Side-chain swaps in a nanobody against an ArsR family regulator

A glutamate sits amid several arginines on the strands of an ArsR family transcriptional regulator from Bradyrhizobium. This patch, with a neighbouring helix and loops, is the target site for a 124-residue nanobody. All structures and binding outcomes here are computational estimates, and none has been measured.

Target sequence: METERPLETIRQDIGRHEKRKPLFNQYHRQMLDPLRDRDWVSSSKLPDHPGTTLALLRNGWMERRSTGEGVEYRMTEAGLTELSRPR

Starting nanobody: QVQLVESGGSLVQPGGSLRLSCAASGRTSSIAVVGWFRQAPGKEREFVAAITKLTGSTNYADSAKGRFTLSRDNTKNTVYLQMNSLKPDDTAVYYCAAQSLYILARDESEYDYWGQGTQVTVSS

Folding the sequences together gives this model.
């Protein structure tokens, strides 16, 4: 998939998308709102919503890394784009 | 289905440099993170470094920091591991691995696809 390009520029092959794009919803917004500065933020400072977290990581709207202290999250450029869209 | 093929493993002198490549084919759009692991004879496989495709974010093991650098060329579906200041302790089979979540994971159990490995030997 794509990768550094938005889906439309990545889609090399699509025109041919048959699946709907993932829906960005209010729970995704709530999780990403503390991450607006695009800095790495400790998981201890974020809401504990495992299902929402997984969706953000799967869709590439958020990324995670391990540190010596635990785990940190950061919003991606793609996540910021979705958060900035009008409702 | 994703296939990963490592290349670039070689015999080098201590202090030398080497660049490994991990080329992906198949359903490469599903790849979010590529990681490198290594296994020396008689030892368990250990994490070296990982990089995201989308943002280029990285995570390095302590043994790699300052000496190894990850990069990617998404137009070729290839990740590179530049290894400088090589030491005999870096001798190992190096494996690349891939997963579909944007998690820069250190645990090999998080990675779904694996290459066959490429041998790096740093001889004194």
């Amino acid at each position: 998939m794509e990768t550094e390009r938005p889906l439309e520029t990545i889609r090399q092959d699509i025109g041919r998308h048959e699946k709907r794009k993932p829906l960005f919803n209010q729970y995704h917004r709530q999780m990403l709102d503390p991450l607006r500065d695009r800095d790495w933020v400790s998981s201890s400072k974020l809401p504990d919503h495992p299902g929402t977290t997984l969706a953000l990581l799967r869709n590439g709207w958020m990324e995670r890394r391990s540190t010596g202290e635990g785990v940190e999250y950061r919003m991606t450029e793609a996540g910021l784009t979705e958060l900035s869209r009008p409702r | 289905q994703v296939q990963l093929v490592e290349s670039g493993g070689s015999l080098v002198q201590p202090g030398g440099s080497l660049r490994l490549s991990c080329a992906a084919s198949g359903r490469t759009s599903s790849i979010a993170v590529v990681g490198w692991f290594r296994q020396a004879p008689g030892k368990e496989r250990e994490f070296v470094a990982a990089i995201t495709k989308l943002t280029g974010s990285t995570n390095y093991a302590d043994s790699a920091k300052g000496r190894f650098t990850l990069s990617r060329d998404n137009t070729k579906n290839t990740v590179y591991l530049q290894m400088n200041s090589l030491k005999p302790d870096d001798t190992a089979v190096y494996y690349c691995a891939a997963q579909s979540l944007y998690i820069l994971a250190r645990d090999e159990s998080e990675y779904d696809y694996w290459g066959q490995g490429t041998q790096v030997t740093v001889s004194s």

Numbering runs sequentially along each chain, without an antibody scheme. The glutamate is target Glu63, which initially hydrogen bonds to Thr55 and Ser57 in the binder's CDR2 loop, while CDR3 lies against target Leu57 and Arg64. Each variant is made from the baseline, the best design up to that point, and compared with it.

1. Q: In the binder's CDR2, Leu54 rests against target Gly60 and Thr76, and Asn59 grazes target Arg65 and Ser66. What comes of swapping leucine 54 to tryptophan and asparagine 59 to glutamine? A: Predicted binding is greatly reduced, and no reliable complex emerges. The bulky indole may not fit where leucine sits, though this variant cannot separate the swaps.

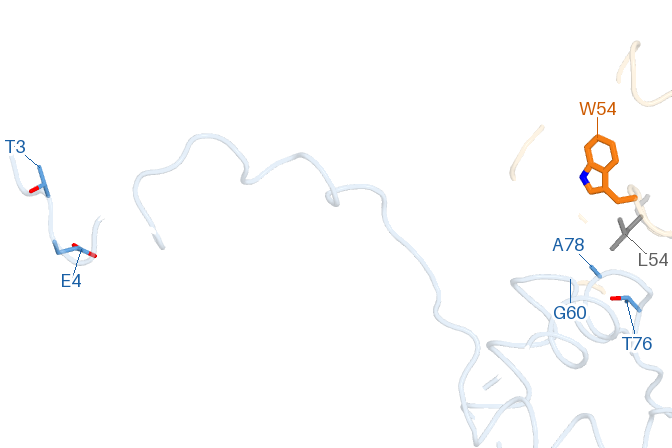
Leucine 54 to tryptophan, with the old side chain gray, the new one orange and target residues, including Gly60 and Thr76, blue. Throughout, dashed lines are the polar contacts of just the one model drawn; the text goes by what most predictions agree on, which may be fewer bonds.

2. Q: Binder Tyr102, in CDR3, forms backbone hydrogen bonds with target Leu57 and Arg64 and lies against Gly60 and Glu63. What does tyrosine 102 to valine do? A: Predicted affinity falls steeply. The nanobody has no dependable placement, probably because a short, branched valine cannot cover the surface that the ring does.

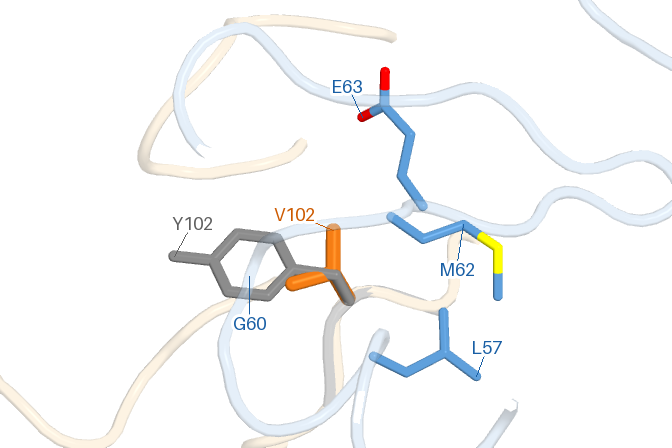
Tyrosine 102 to valine, beside target Leu57, Gly60, Met62 and Glu63.

3. Q: Binder Asn59 only brushes the target, while Arg106 in CDR3 leans on target Ser66. How do asparagine 59 to glutamine and arginine 106 to isoleucine fare? A: Predicted binding is improved, and both swaps enter the baseline. Gln59 hydrogen bonds to the backbone of target Ser66, and Ile106 keeps the packing there. Glutamine's longer reach may help, as may removing a positive charge near an arginine-rich strand.

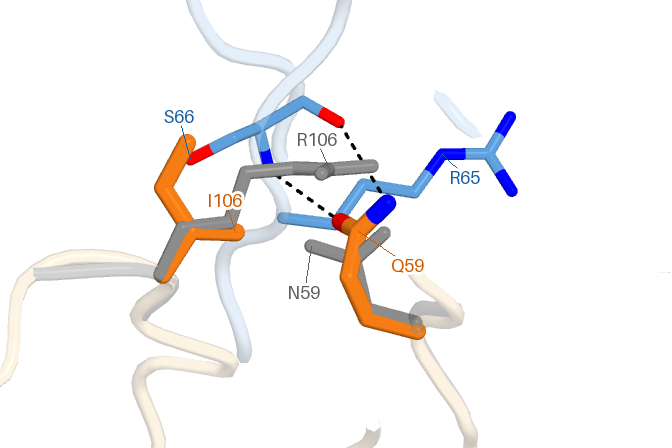
Asparagine 59 to glutamine and arginine 106 to isoleucine, with target Arg65 and Ser66.

4. Q: Binder Leu54 now touches target Gly60. What happens with leucine 54 to tryptophan alone? A: There is a large fall in predicted affinity. The tryptophan makes no lasting contact with the target, which suggests that in this setting it gives up leucine's packing and finds no replacement.

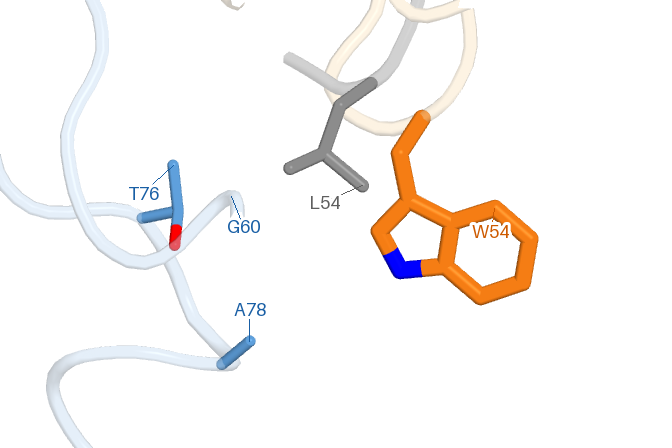
Leucine 54 to tryptophan, near target Gly60, Thr76 and Ala78.

5. Q: Binder Ser29, in CDR1, has no consistent contact with the target. What follows from serine 29 to threonine? A: Predicted binding is essentially unchanged, and the baseline keeps serine. Threonine also stays clear of the target, so its extra methyl group presumably has nothing to act on.

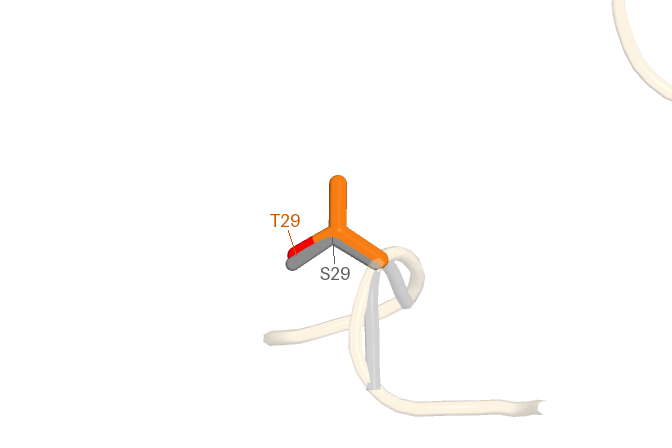
Serine 29 to threonine, with the old binder laid onto the new pose and no target residue near enough to draw.

6. Q: Binder Ser57 hydrogen bonds to target Glu63 and Arg74. What is the effect of serine 57 to glycine? A: Predicted affinity falls sharply, with no convincing bound arrangement. A hydroxyl can donate to a carboxylate while accepting from an arginine, and losing that link is the likely cost. Glycine may also loosen CDR2.

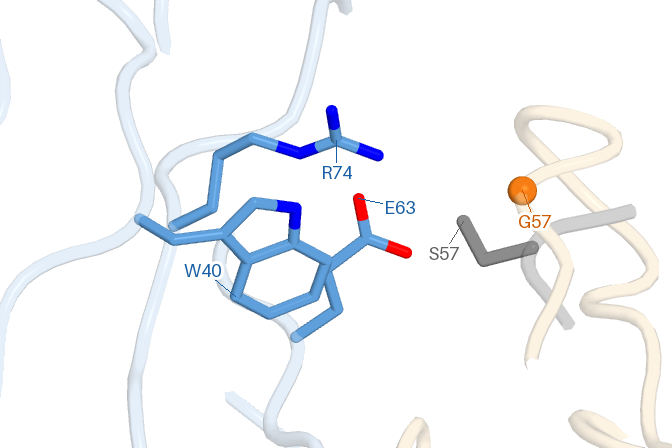
Serine 57 to glycine, with target Trp40, Glu63 and Arg74.

7. Q: Binder Arg27 in CDR1 has no stable target contact, while Leu101 in CDR3 sits against the target's helical Leu54 and Arg58. What about arginine 27 to histidine with leucine 101 to aspartate? A: Predicted binding is much reduced, and the docking is uncertain. Putting a carboxylate into a hydrophobic contact is the likelier cause, though neither swap is tested alone.

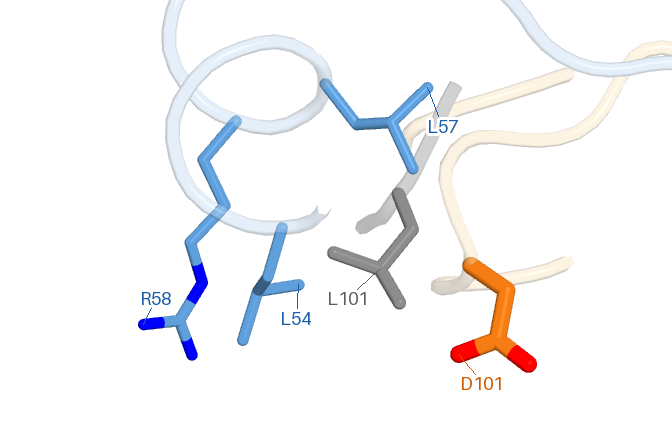
Leucine 101 to aspartate, beside target Leu54, Leu57 and Arg58.

8. Q: Binder Leu104, in CDR3, pairs its backbone with target Arg64 and lies along Arg65. How does leucine 104 to glutamate fare? A: Predicted affinity falls a long way, and no trustworthy pose results. Although an acid might seem to suit these arginines, the contact probably depends on nonpolar packing against the carbon stem of target Arg65.

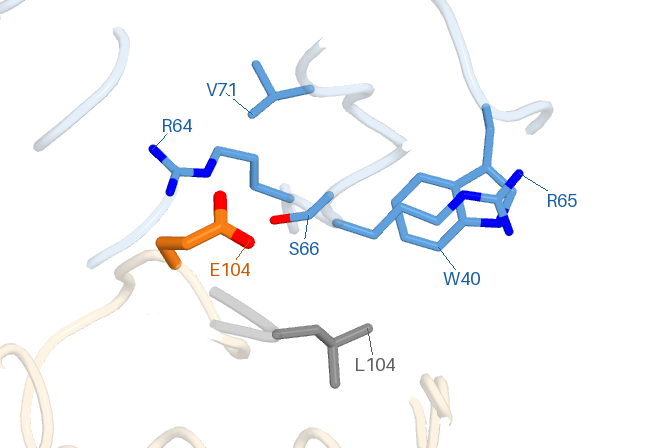
Leucine 104 to glutamate, overlaid on the earlier pose near target Trp40, Arg64 and Arg65.

9. Q: Binder Ser57 links target Glu63 and Arg74, and Ile103 in CDR3 nestles against target Leu57 and Arg64. What do serine 57 to asparagine and isoleucine 103 to tyrosine bring? A: Together they leave predicted binding greatly reduced, with no well-defined complex. Both enlarge a side chain already in contact, so crowding at either position is plausible.

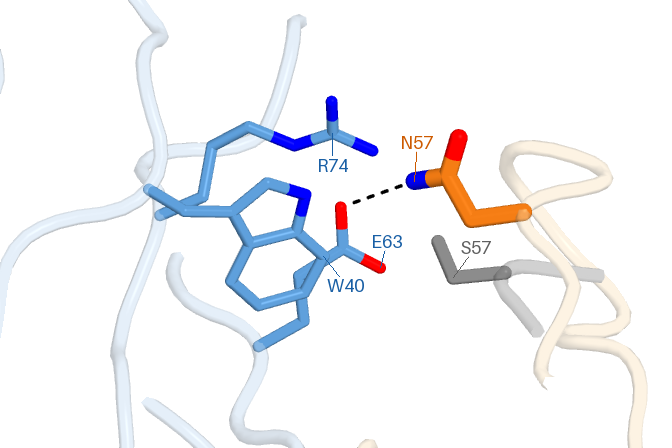
Serine 57 to asparagine, with target Trp40, Glu63 and Arg74.

10. Q: Binder Gln59 bonds to the backbone of target Ser66, and Tyr102 covers target Leu57, Gly60 and Glu63. What results from glutamine 59 to glutamate with tyrosine 102 to valine? A: Predicted affinity falls heavily, and the nanobody cannot be placed reliably. Valine alone is damaging in variant 2 and could explain this, leaving the effect of glutamate unknown.

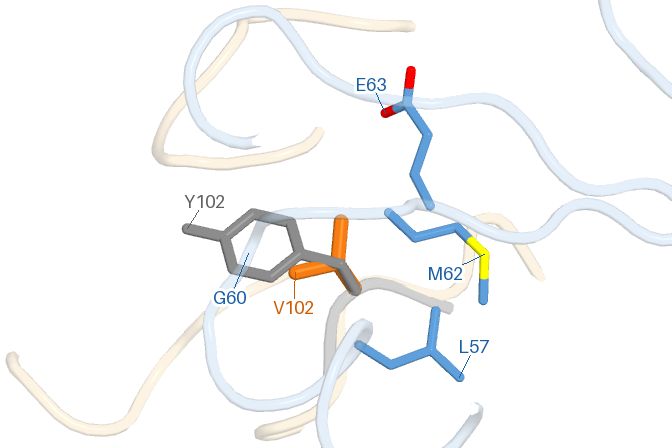
Tyrosine 102 to valine, among target Leu57, Gly60, Met62 and Glu63.

11. Q: In the binder's CDR2, Thr52 just reaches target Glu63, and Leu54 touches target Gly60. What happens with threonine 52 to asparagine and leucine 54 to threonine? A: Predicted affinity rises, and both swaps are carried forward. Asn52 hydrogen bonds to target Glu63, while Thr54 makes no persistent contact. Binder Gln59 also gains packing against target Ser66, as does binder Tyr102 against target Thr76. The new hydrogen bond is a plausible reason, but the gain belongs to the pair.

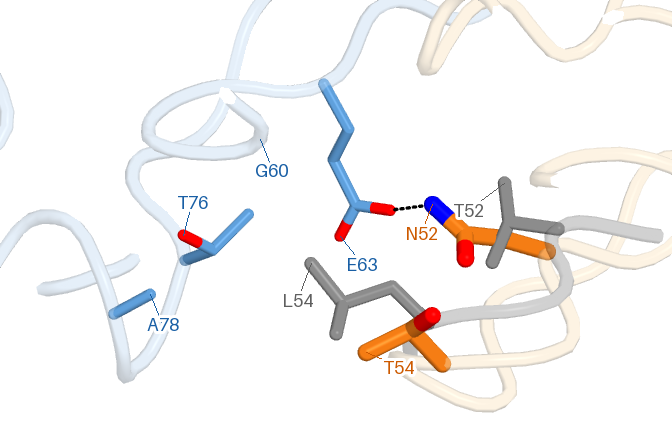
Threonine 52 to asparagine and leucine 54 to threonine, near target Gly60, Glu63 and Thr76.

12. Q: Binder Asn52 and Ser57 both bond to target Glu63, and the serine also reaches target Arg74. How do asparagine 52 to serine and serine 57 to glycine fare? A: Predicted binding is severely reduced, and no credible pose remains. The polar network around the glutamate probably weakens, although variant 6 suggests that glycine alone could account for the loss.

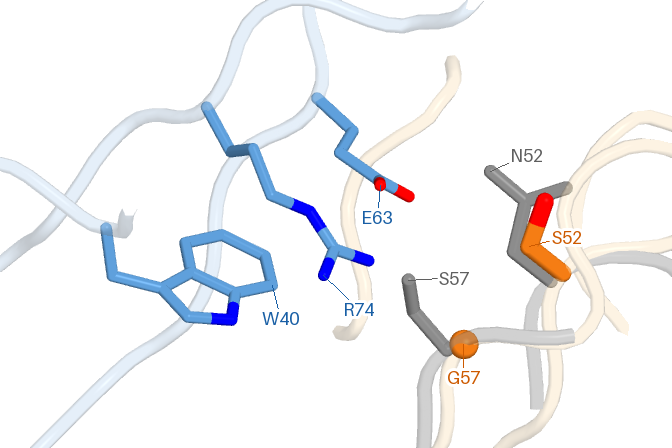
Asparagine 52 to serine and serine 57 to glycine, with target Trp40, Glu63 and Arg74.

13. Q: Binder Thr54 has no regular partner on the target. What does threonine 54 to tryptophan do? A: Predicted binding is improved, and Trp54 joins the baseline. It lies against Glu4, Arg5 and Pro6 near the target's N-terminus, where a broad ring can cover proline and the stems of long side chains. This design differs from variant 4 only in having Asn52 for Thr52, so the asparagine may position CDR2 in a way that lets tryptophan use this surface.

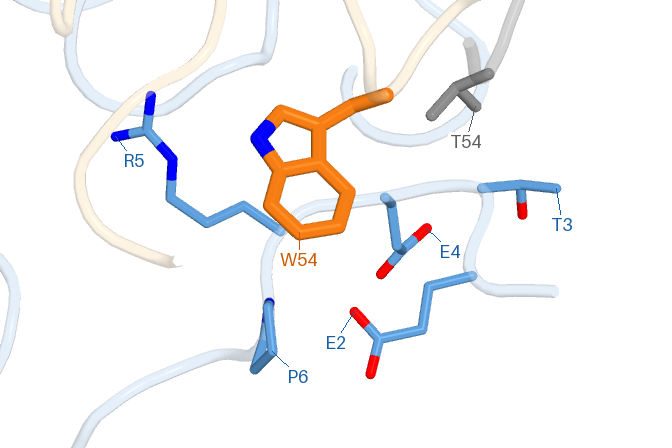
Threonine 54 to tryptophan, beside target Glu2, Thr3, Glu4, Arg5 and Pro6.

14. Q: Binder Thr55 hydrogen bonds to target Glu63 and touches Thr76, while binder Tyr102 spans target Leu57, Gly60, Glu63 and Thr76. What follows from threonine 55 to isoleucine and tyrosine 102 to phenylalanine? A: Predicted affinity falls, so neither swap is kept. Phe102 retains tyrosine's contacts, but Ile55 only skims the target. The pose shifts: binder Trp54 gains target Ile10, while binder Asn52 loses its bond to Glu63 and Ser57 its bond to Arg74. The missing threonine hydroxyl is the likelier cause, though tyrosine's may matter too.

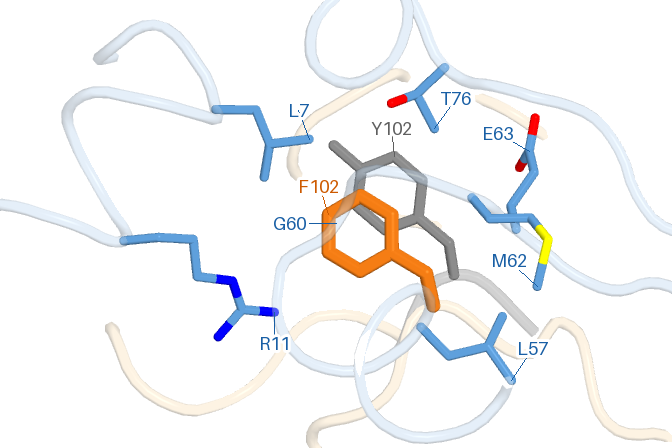
Tyrosine 102 to phenylalanine, among target Leu57, Gly60, Glu63 and Thr76.

15. Q: Binder Ile103 contacts target Leu57 and Arg64, and Leu104 runs along target Arg64 and Arg65. What comes of isoleucine 103 to valine with leucine 104 to serine? A: Predicted binding is reduced by a wide margin, and the complex is poorly defined. Both swaps remove nonpolar surface, which may leave the backbone pairing of CDR3 without enough support.

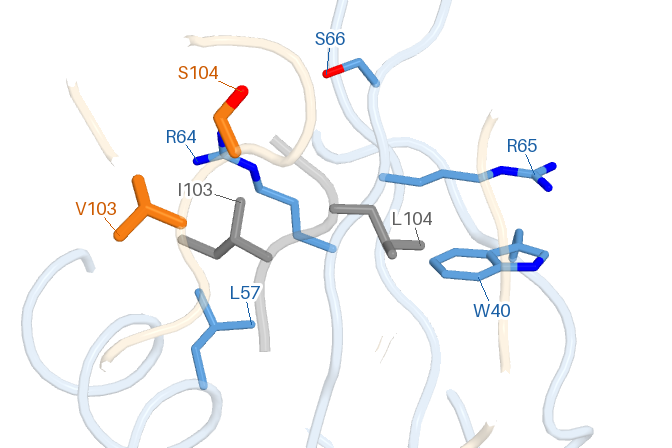
Isoleucine 103 to valine and leucine 104 to serine, overlaid on the earlier pose near target Leu57, Arg64 and Arg65.

16. Q: Binder Ile31 in CDR1 grazes target Arg5, and Leu104 rests on target Arg65. What about isoleucine 31 to valine and leucine 104 to isoleucine? A: Predicted affinity falls steeply despite the mild chemistry, and there is no reliable pose to explain why. Branching nearer the backbone at position 104 might disturb the pairing with target Arg64, but a contribution from Val31 is not excluded.

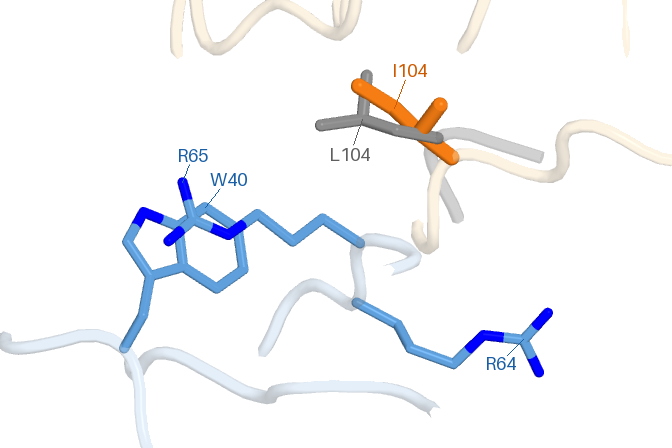
Leucine 104 to isoleucine, overlaid on the earlier pose with target Trp40, Arg64 and Arg65.

17. Q: Binder Thr55 bonds to target Glu63, and Leu104 adjoins target Arg64 and Arg65. How do threonine 55 to aspartate and leucine 104 to tyrosine fare? A: Predicted binding is strongly reduced, with no clear docking. Aspartate may repel the target glutamate, and tyrosine may be too large for leucine's place. Either could be enough.

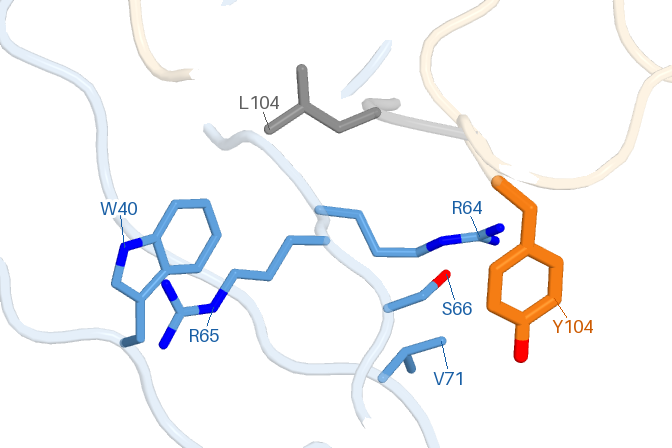
Leucine 104 to tyrosine, overlaid on the earlier pose near target Trp40, Arg65 and Val71.

18. Q: Binder Asn52 hydrogen bonds to target Glu63, and Gln59 to the backbone of target Ser66. What do asparagine 52 to tyrosine and glutamine 59 to lysine bring? A: A large fall in predicted affinity follows, and the binding geometry is uncertain. The ring may crowd the glutamate, and lysine puts positive charge near target Arg65, but their shares cannot be separated.

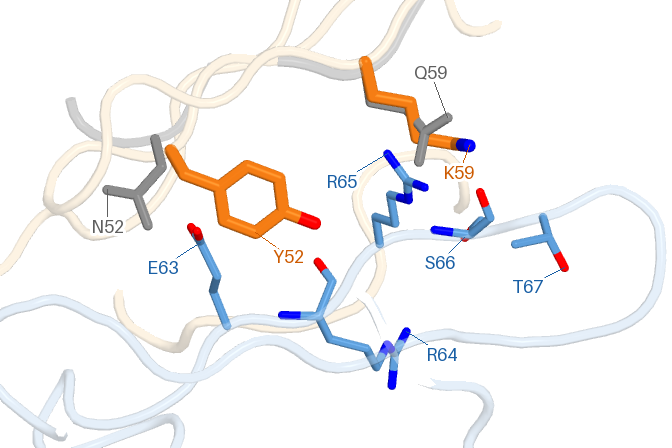
Asparagine 52 to tyrosine and glutamine 59 to lysine, overlaid on the earlier pose with target Glu63, Arg65 and Ser66.

19. Q: Binder Ser30 in CDR1 lightly touches target Arg5, while Tyr102 bonds to the target backbone and lies against Glu63 and its neighbours. What results from serine 30 to arginine and tyrosine 102 to glutamate? A: Predicted binding is greatly reduced, and no dependable complex forms in the model. Replacing a ring with an acid beside target Glu63 is the probable cost, though the new arginine could also repel target Arg5.

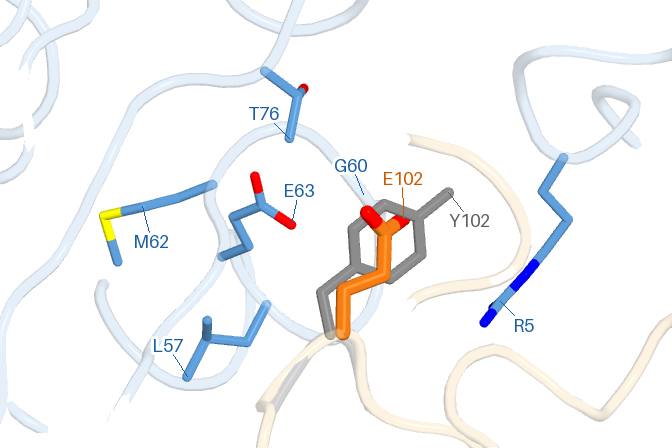
Tyrosine 102 to glutamate, overlaid on the earlier pose among target Leu57, Gly60, Glu63 and Thr76.

The best design overall is variant 13, whose predicted binding is greatly improved over the start. It carries threonine 52 to asparagine, leucine 54 to tryptophan, asparagine 59 to glutamine and arginine 106 to isoleucine.

Final nanobody: QVQLVESGGSLVQPGGSLRLSCAASGRTSSIAVVGWFRQAPGKEREFVAAINKWTGSTQYADSAKGRFTLSRDNTKNTVYLQMNSLKPDDTAVYYCAAQSLYILAIDESEYDYWGQGTQVTVSS

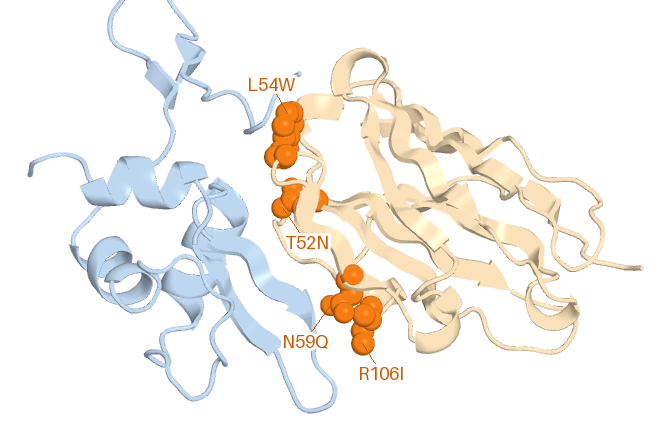
The whole final complex, with the target pale blue, the binder pale orange and side chains that differ from the start as orange spheres.

Against this target, the predictions favor a CDR3 that pairs with the target backbone and supports the pairing with well-fitted hydrophobic side chains. Binder Leu101 meets the helix, Tyr102 bonds through its backbone to target Leu57 and Arg64, Ile103 lies against those same residues, and Leu104 continues along the strand. Position 102 appears to need an aromatic ring, and no variant that replaces Leu104 holds up. In the confidently modelled final complex, binder Glu110 also forms a salt bridge with target Arg64, and the backbone of binder Ser100 bonds to target Arg5.

In CDR2, the predictions favor compact, neutral hydrogen bonding groups around target Glu63: Asn52, Thr55 and Ser57, with the serine also reaching target Arg74. Binder Trp54 adds packing against the target's N-terminal loop, but helps only in the design that has Asn52. Binder Gln59 and Ile106 are favored as a pair beside target Ser66.

The predictions argue against valine at binder position 102, glycine at 57 and glutamate at 104, each tested alone. Less directly, the paired swaps warn against acids elsewhere in the hydrophobic stretch from 101 to 104, against reshaping its aliphatic side chains, and against bulky, nonpolar or acidic replacements for the partners of target Glu63.